Designing an antibody Fv against an HMA domain

Our starting design is an antibody Fv that sits across a helix and the neighbouring strands of an HMA domain-containing protein from a Pseudomonadota bacterium. The structures and binding effects we will see are plausible, but all are computed, not measured.

The target: MRAVVIAISGMNNAAVARSVRSALELIRGVQDVEVRPQSAEAHVRFDPELVDDWQLCRAVQAVGCRGELRT

The starting design: VH: EVQLVESGGGLVQPGGSLRLSCAASGFTINNYRIHWVRQAPGKGLEWVASINAVFGLTSYADSVKGRFTISADTSKNTAYLQMNSLRAEDTAVYYCARLRRGGGGGGGGGYQFDYWGQGTLVTVSS VL: DIQMTQSPSSLSASVGDRVTITCRASQSIDDYLAWYQQKPGKAPKLLIYSDTYLQSGVPSRFSGSRSGTDFTLTISSLQPEDFATYYCQQTDLTGTITFGQGTKVEIK

This is the structural model for those sequences.
């Protein structure tokens, strides 16, 4: 398992934040997602054998947000 | 069999400190969020704190911020609640509970507590 | 923070009665609602999750519904083992939890 933090631009209300969480949660290999709207972040725990971190950012983009991995 | 067992409750004077433990078995606390929920005698349920041990994320009710600290030791499969500067209004049975996402088969989203411990009593009195 | 207001605070009912408990959110909640049953001296037990779904092992006489910010727990035919206190619960996106104040169901 790996855990990453994704910085998210455009997550401006609760409905968008719920969409981000749901989109990440639906990815095969994602085990836990915690969205923190006040810090504009998503914390994601996933199986790197099933999904990689740029796929996570693409899921955020598909919701209409911009995602960027933090170090 | 999933179990949560609280311990560490007792009688303490106002301003004192106490540390509660929540020992988990039948699951790994890494896979869940662990919460503390308290219930004052004759009163309703009040959420206190939560921890997501993998992300290192915690949250606290306003009534306990700055006085209580939730933590976890994943090697012992145990969560803790450090309670400092205790007040009479902190007197309660303290439950730990496991937060589950969704229903295990065929339905919905949301987050709910599917397993609870039996509670440990904390009494803050002169 | 979202407040959950349960009504009534208590009620008296007889075995066989239909019982309805309402929980109202102070604003739209970010996620779904759960219902718990608690008997004296015991920990709460999950009854309903995701507004309307029965937890495994919960009798079908329990049901949940949602209309806007109003959430309802219904017991279609009250049984002796149903005399207890019931709580609603919501979770925001950050994992902050709010319970209703509880509804005590007593024998008439």
């Amino acid at each position: 398992m790996r855990a990453v933090v994704i910085a998210i631009s455009g997550m401006n209300n609760a409905a968008v934040a719920r969409s981000v969480r749901s989109a990440l949660e639906l990815i095969r290999g994602v085990q836990d997602v915690e969205v923190r709207p006040q810090s504009a972040e998503a914390h994601v725990r996933f199986d790197p054998e099933l999904v990689d971190d740029w796929q996570l950012c693409r899921a955020v983009q598909a919701v209409g947000c911009r995602g960027e991995l933090r170090t | 069999e999933v179990q949560l067992v609280e311990s560490g409750g007792g009688l303490v004077q106002p301003g004192g400190s106490l540390r509660l433990s929540c020992a988990a078995s039948g699951f790994t606390i890494n896979n869940y969020r662990i919460h503390w929920v308290r219930q004052a005698p004759g009163k309703g349920l009040e959420w206190v704190a939560s921890i997501n041990a993998v992300f290192g994320l915690t949250s606290y009710a306003d009534s306990v911020k700055g006085r209580f600290t939730i933590s976890a030791d994943t090697s012992k499969n145990t969560a803790y609640l450090q309670m400092n500067s205790l007040r009479a209004e902190d007197t309660a049975v303290y439950y730990c509970a496991r937060l589950r996402r969704g229903g295990g088969g065929g339905g919905g989203g949301g987050y709910q507590f599917d397993y609870w411990g039996q509670g440990t009593l904390v009494t803050v009195s002169s | 923070d979202i407040q959950m207001t349960q009504s009534p605070s208590s009620l008296s009912a007889s075995v066989g009665d239909r019982v309805t408990i309402t929980c109202r959110a102070s604003q739209s909640i970010d996620d779904y609602l759960a219902w718990y049953q608690q008997k004296p001296g015991k920990a709460p037990k999950l009854l309903i999750y995701s507004d309307t779904y029965l937890q495994s092992g919960v009798p079908s006489r329990f049901s949940g519904s949602r209309s806007g910010t109003d959430f309802t727990l219904t017991i279609s035919s009250l049984q002796p083992e149903d005399f207890a206190t019931y709580y609603c619960q919501q979770t925001d996106l950050t994992g902050t939890i709010t319970f209703g104040q509880g509804t005590k169901v007593e024998i008439k």

Binder residues carry HC or LC, for heavy or light chain, and are numbered sequentially along each chain. Unprefixed residues are the target's. The heavy chain covers the strands around D32, E34 and R45 and reaches over to E25, while the light chain meets the helix at R18 and R21. We compare each variant with the working design, the best one so far.

Variant 1. We begin with HC R33N and HC F55Q. The arginine forms salt bridges with D32 and E34, and the phenylalanine lies across the strands, touching H43, V44 and R45 among others. The predicted outcome for engagement of the target is a large loss. No reliable pose emerges. Giving up a positive charge and a broad aromatic surface probably both cost something, though we cannot separate them.

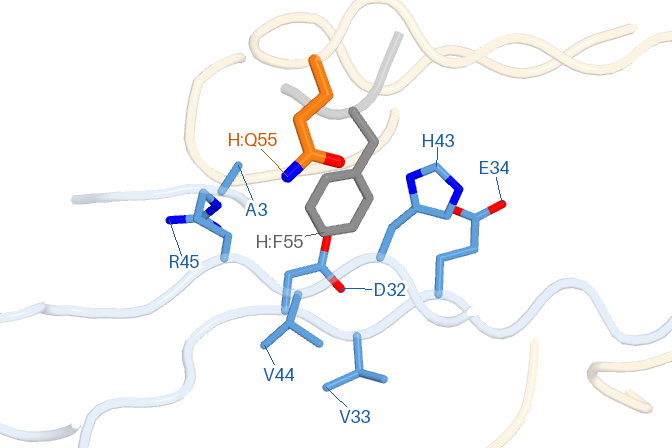
HC F55Q superimposed on the earlier pose near target D32, E34, H43 and R45, with the old side chain gray, the new one orange and target residues blue. Only one of the repeated predictions is pictured each time, with dashes for its possible hydrogen bonds; the discussion ignores those that don't recur across predictions.

Variant 2. Here we have HC L57I, LC I29T and LC D31N. HC L57 rests against E34, R36 and H43, LC I29 has no lasting contact, and LC D31 pairs with R21. Against the working design, this variant likely loses on binding. Its placement is uncertain, but isoleucine's earlier branch may fit poorly, and asparagine lacks the charge for a salt bridge.

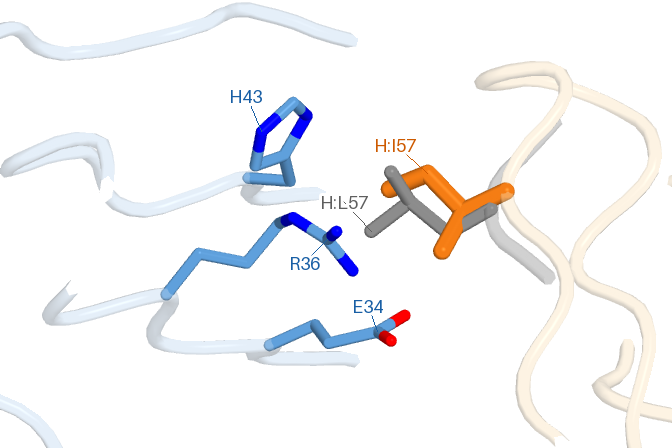
HC L57I beside target E34, R36 and H43.

Variant 3. HC L57I comes again, now with LC D31Y, so the same strand packing and R21 salt bridge are in play. Predicted affinity goes down, and the pose is unresolved. Both this variant and the previous one change the leucine and remove the acid, so either could be responsible.

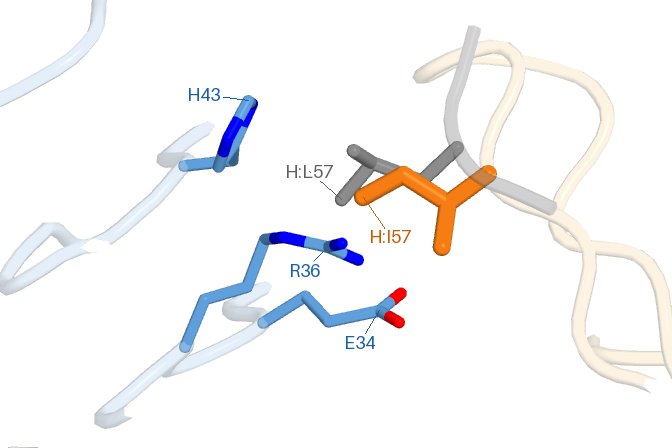
HC L57I with target E34, R36 and H43 around it.

Variant 4. Next come HC R101K, HC Y111G and LC D31L. HC R101 forms a salt bridge with E25, HC Y111 hydrogen-bonds to it, and LC D31 pairs with R21. The computed result is a loss, with no dependable pose. Lysine keeps the charge, but glycine and leucine cannot make the old side-chain bonds, which may weaken the hold on the helix.

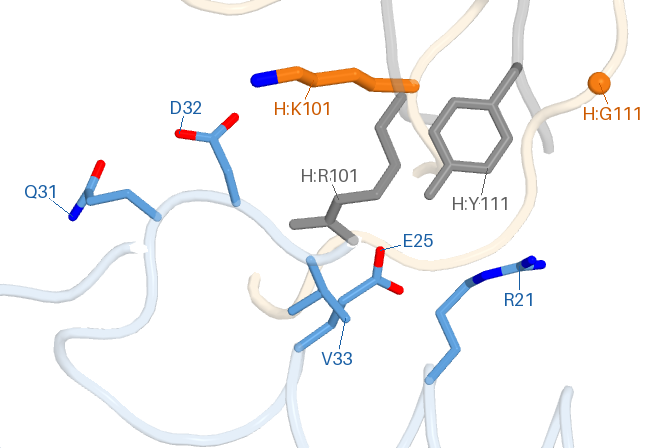
HC R101K and HC Y111G near target R21, E25, Q31 and D32.

Variant 5. LC G95E replaces a CDR-L3 glycine that has no lasting target contact. Against the working design, it likely wins on binding by a wide margin, and we carry it forward. The glutamate only grazes A14, but the pose shifts. LC S28 and LC Y32 now engage R18, and HC Y111 rests against R21, while the heavy chain gives up some packing on A3, E25 and R45. The benefit seems to come from this reseating, perhaps helped by added negative charge facing an arginine-rich surface.

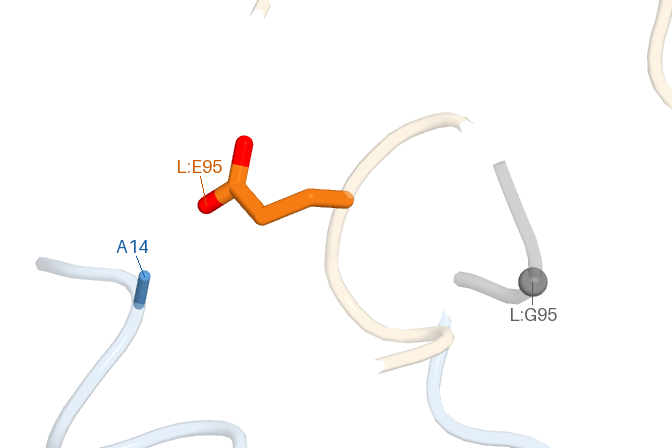
LC G95E near target A14, with the earlier binder superimposed on the variant's pose.

Variant 6. Now take HC N52D, HC S59L and HC R101K. HC N52 hydrogen-bonds to D32 and E34, and HC S59 to R36. HC R101 currently bonds to the Q31 backbone, close to the like-charged R45. Predicted affinity falls sharply, and no trustworthy pose appears. An aspartate facing two acids would be repelled, and leucine cannot replace serine's hydrogen bond, though neither is tested alone.

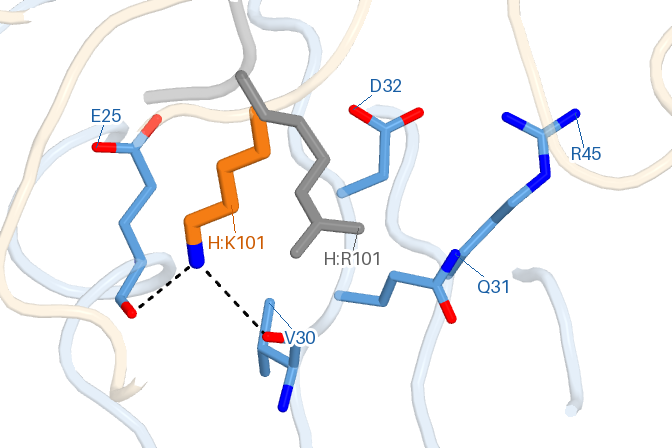
HC R101K near target E25, Q31, D32 and R45.

Variant 7. This one combines HC N52R, LC E95S and LC T96P. HC N52 bonds to the two strand acids, LC E95 brushes A14, and LC T96 has no lasting contact. The modelled outcome is a large loss, without a settled pose. Arginine suits the acids in charge but may be too bulky here. We have also removed the helpful glutamate and put a constraining proline beside it.

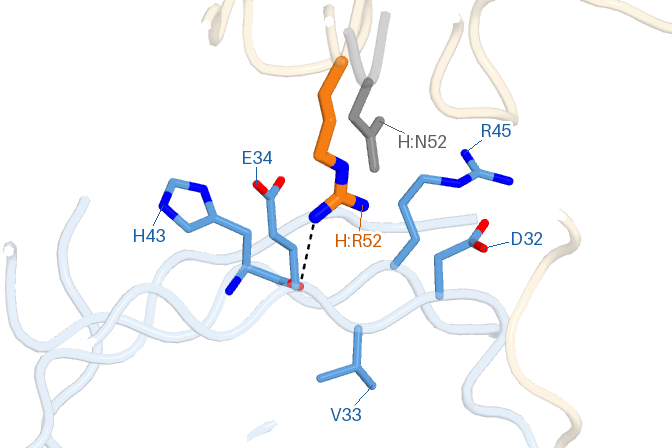
HC N52R among target D32, E34, H43 and R45.

Variant 8. HC N31Y and HC G102D replace an asparagine hydrogen-bonded to R45 and a glycine that skims E25. The pair likely loses heavily to the working design. The tyrosine leans on R45 without that bond, and the aspartate finds no partner. HC R101 regains its salt bridge to E25, but LC D92 loses its packing on R18 and its salt bridge to R21. That weaker grip on the helix may explain the drop.

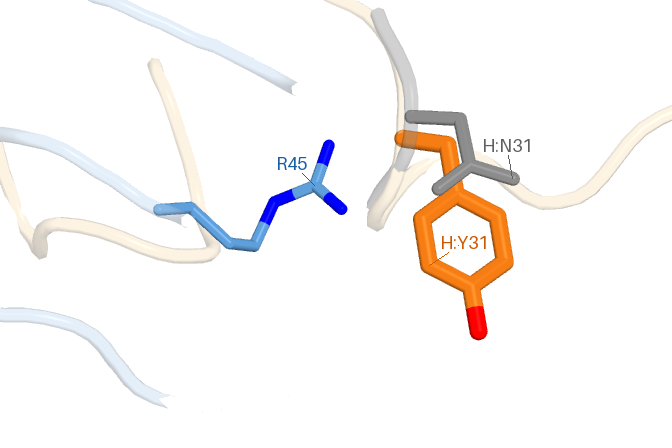
HC N31Y beside target R45.

Variant 9. We turn to HC N30S, HC I34M and HC L99A. Of the old residues, only HC N30 reaches the target, lightly touching R45. Predicted affinity goes up, and all three mutations join the working design. None of the new side chains holds a contact. Instead, HC N52, HC V54 and HC F55 gain packing along D32 to E34, while HC R33 loses several contacts, including its D32 salt bridge. The loops may be settling differently, but we cannot credit any one mutation.

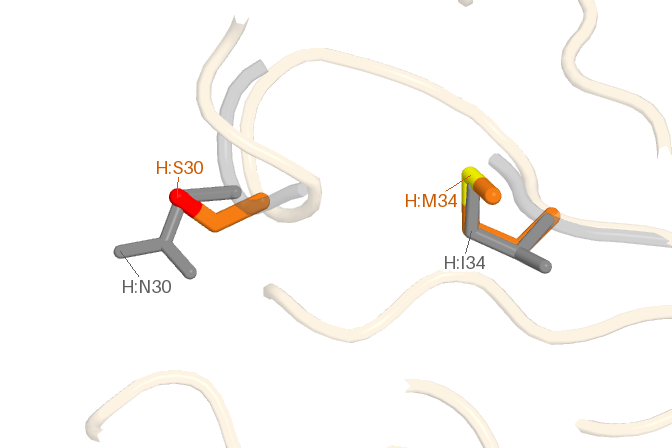
HC N30S and HC I34M, with the earlier binder superimposed on the variant's pose and no target residue close enough to show.

Variant 10. LC L93D changes a leucine that lies against R18 and R21. The predicted effect on engagement is a large loss. Despite the nearby arginines, the aspartate makes no lasting contact, and LC E95 loses its hold on Q38. In this pose, the leucine's packing is apparently worth more than an extra charge.

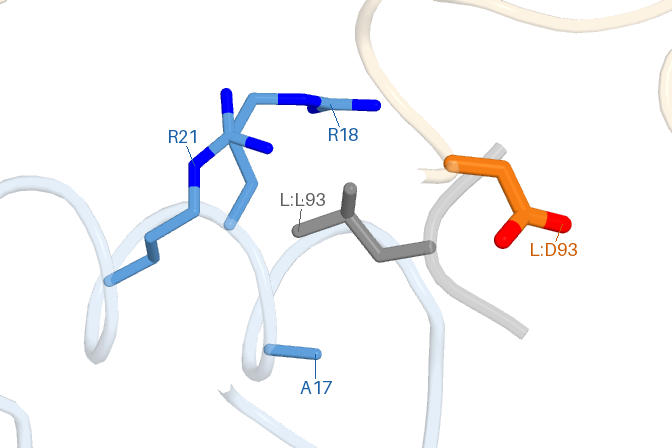
LC L93D near target A17, R18 and R21.

Variant 11. Here are HC L57Y, HC R101Y and LC Y32S. HC L57 sits against E34, R36 and H43, HC R101 now pairs with D32, and LC Y32 rests on R18. Against the working design, this likely loses badly. With no reliable pose, we can only infer that crowding the strands, removing a salt bridge or stripping away a ring does the damage.

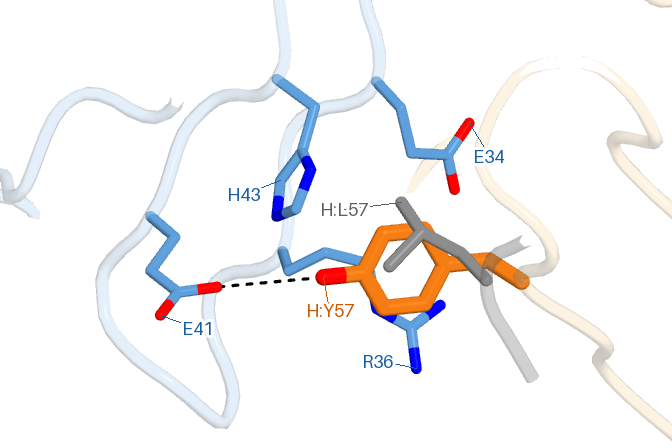
HC L57Y near target E34, R36, E41 and H43.

Variant 12. HC Q112P and LC T52S alter residues with no lasting target contact. Predicted affinity rises, and we keep both. Neither new residue engages the target, but hydrogen bonds form from HC N31 to R45, from HC R33 to the V33 backbone, and from HC R101 to the Q31 backbone. Proline might steady CDR-H3, although the serine could contribute too.

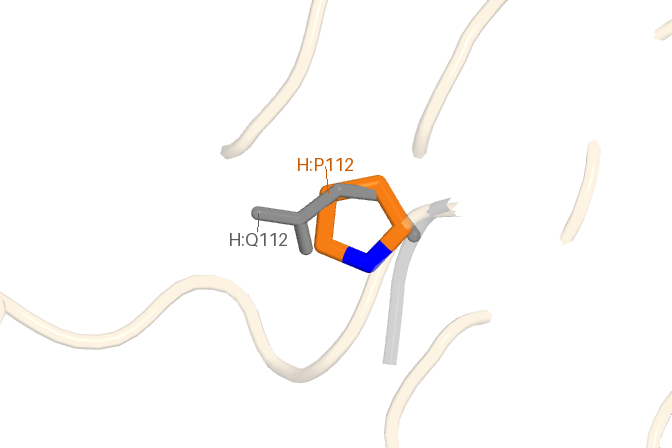
HC Q112P, with the earlier binder superimposed on the variant's pose and no target residue in range.

Variant 13. HC G103A adds a methyl group to a glycine that just reaches E25. The computed outcome is essentially no change, so the working design stands. The alanine has no lasting contact, suggesting that the light touch on E25 matters little.

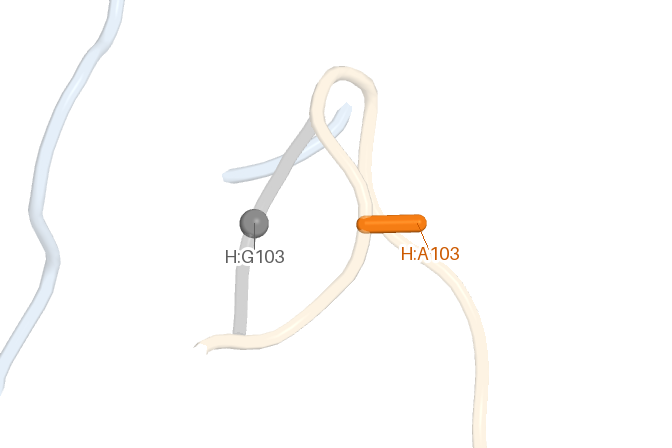
HC G103A, with the earlier binder superimposed on the variant's pose and no target residue near enough to draw.

Variant 14. We combine HC G103A, LC D51T and LC L93D. HC G103 skims E25, LC D51 has no lasting contact, and LC L93 by now only grazes A14. This variant likely wins on binding and becomes the working design. None of the new residues holds a contact, and some contacts with R21 and Q38 disappear, so the interface does not explain the gain. Unlike in variant 10, the leucine has little packing to lose, which may be why aspartate is tolerated.

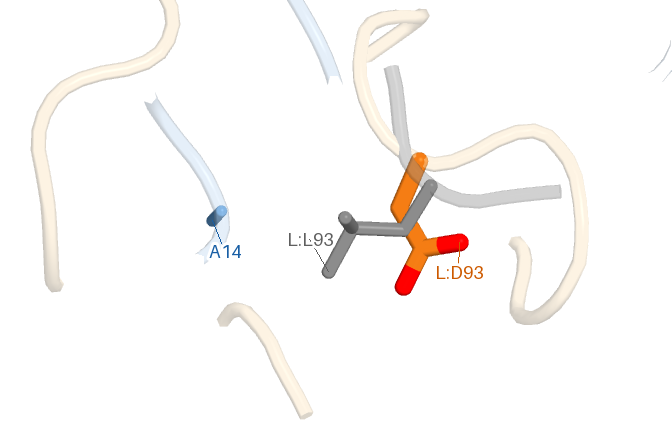
LC L93D near target A14.

Variant 15. Consider HC R101T with LC I29Q. HC R101 forms a salt bridge with D32, close to R45, and LC I29 lightly touches R18. Predicted affinity drops steeply. Threonine only brushes Q31 and D32, and glutamine has no lasting contact. HC R33 picks up D32, but HC N31, HC V54 and HC F55 each lose a strand contact. The arginine may help seat the heavy chain, though the light-chain mutation could share the blame.

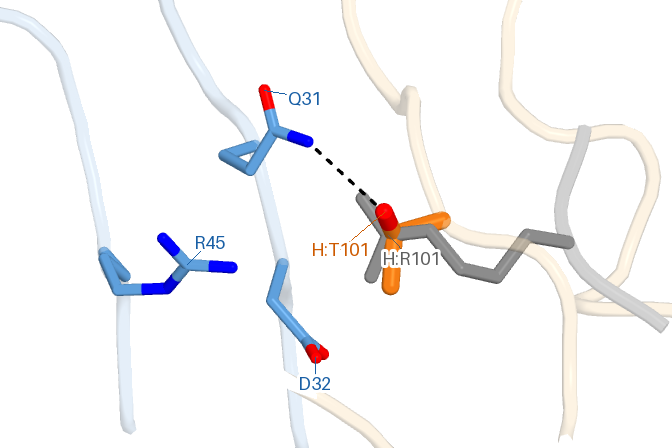
HC R101T near target Q31, D32 and R45.

Our best design overall is variant 14, predicted to bind far better than the start, with a confidently modelled interface. It carries HC N30S, I34M, L99A, G103A and Q112P, together with LC D51T, T52S, L93D and G95E.

Its sequence: VH: EVQLVESGGGLVQPGGSLRLSCAASGFTISNYRMHWVRQAPGKGLEWVASINAVFGLTSYADSVKGRFTISADTSKNTAYLQMNSLRAEDTAVYYCARARRGAGGGGGGGYPFDYWGQGTLVTVSS VL: DIQMTQSPSSLSASVGDRVTITCRASQSIDDYLAWYQQKPGKAPKLLIYSTSYLQSGVPSRFSGSRSGTDFTLTISSLQPEDFATYYCQQTDDTETITFGQGTKVEIK

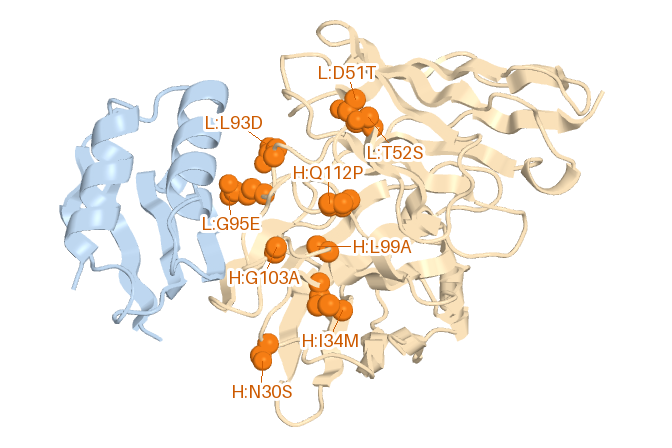
The final complex, with the target pale blue, the binder pale orange and side chains that differ from the start as orange spheres.

So what does this target want? On the strands, the predictions favor arginines at HC 33 and HC 101 for E34 and D32, and small neutral amides at HC 31 and HC 52 for R45 and E34. Beside them, HC V54, HC F55 and HC L57 supply hydrophobic packing from D32 across to R45. On the helix, they favor acids at LC 30 and LC 92 for R18 and R21, a tyrosine at LC 32 against R18, and another at HC 111 bonding to E25. They also favor glutamate at LC 95, which ends up paired with R36.

The predictions discourage charge or bulk at HC 52, replacing HC L57 or HC R101, and removing the acid at LC 31, although all that evidence comes from combined mutations. They also warn against trading a well-packed leucine for an acid simply because arginines are nearby. And they reward attention to residues at or beyond the edge of the interface, where every retained mutation began.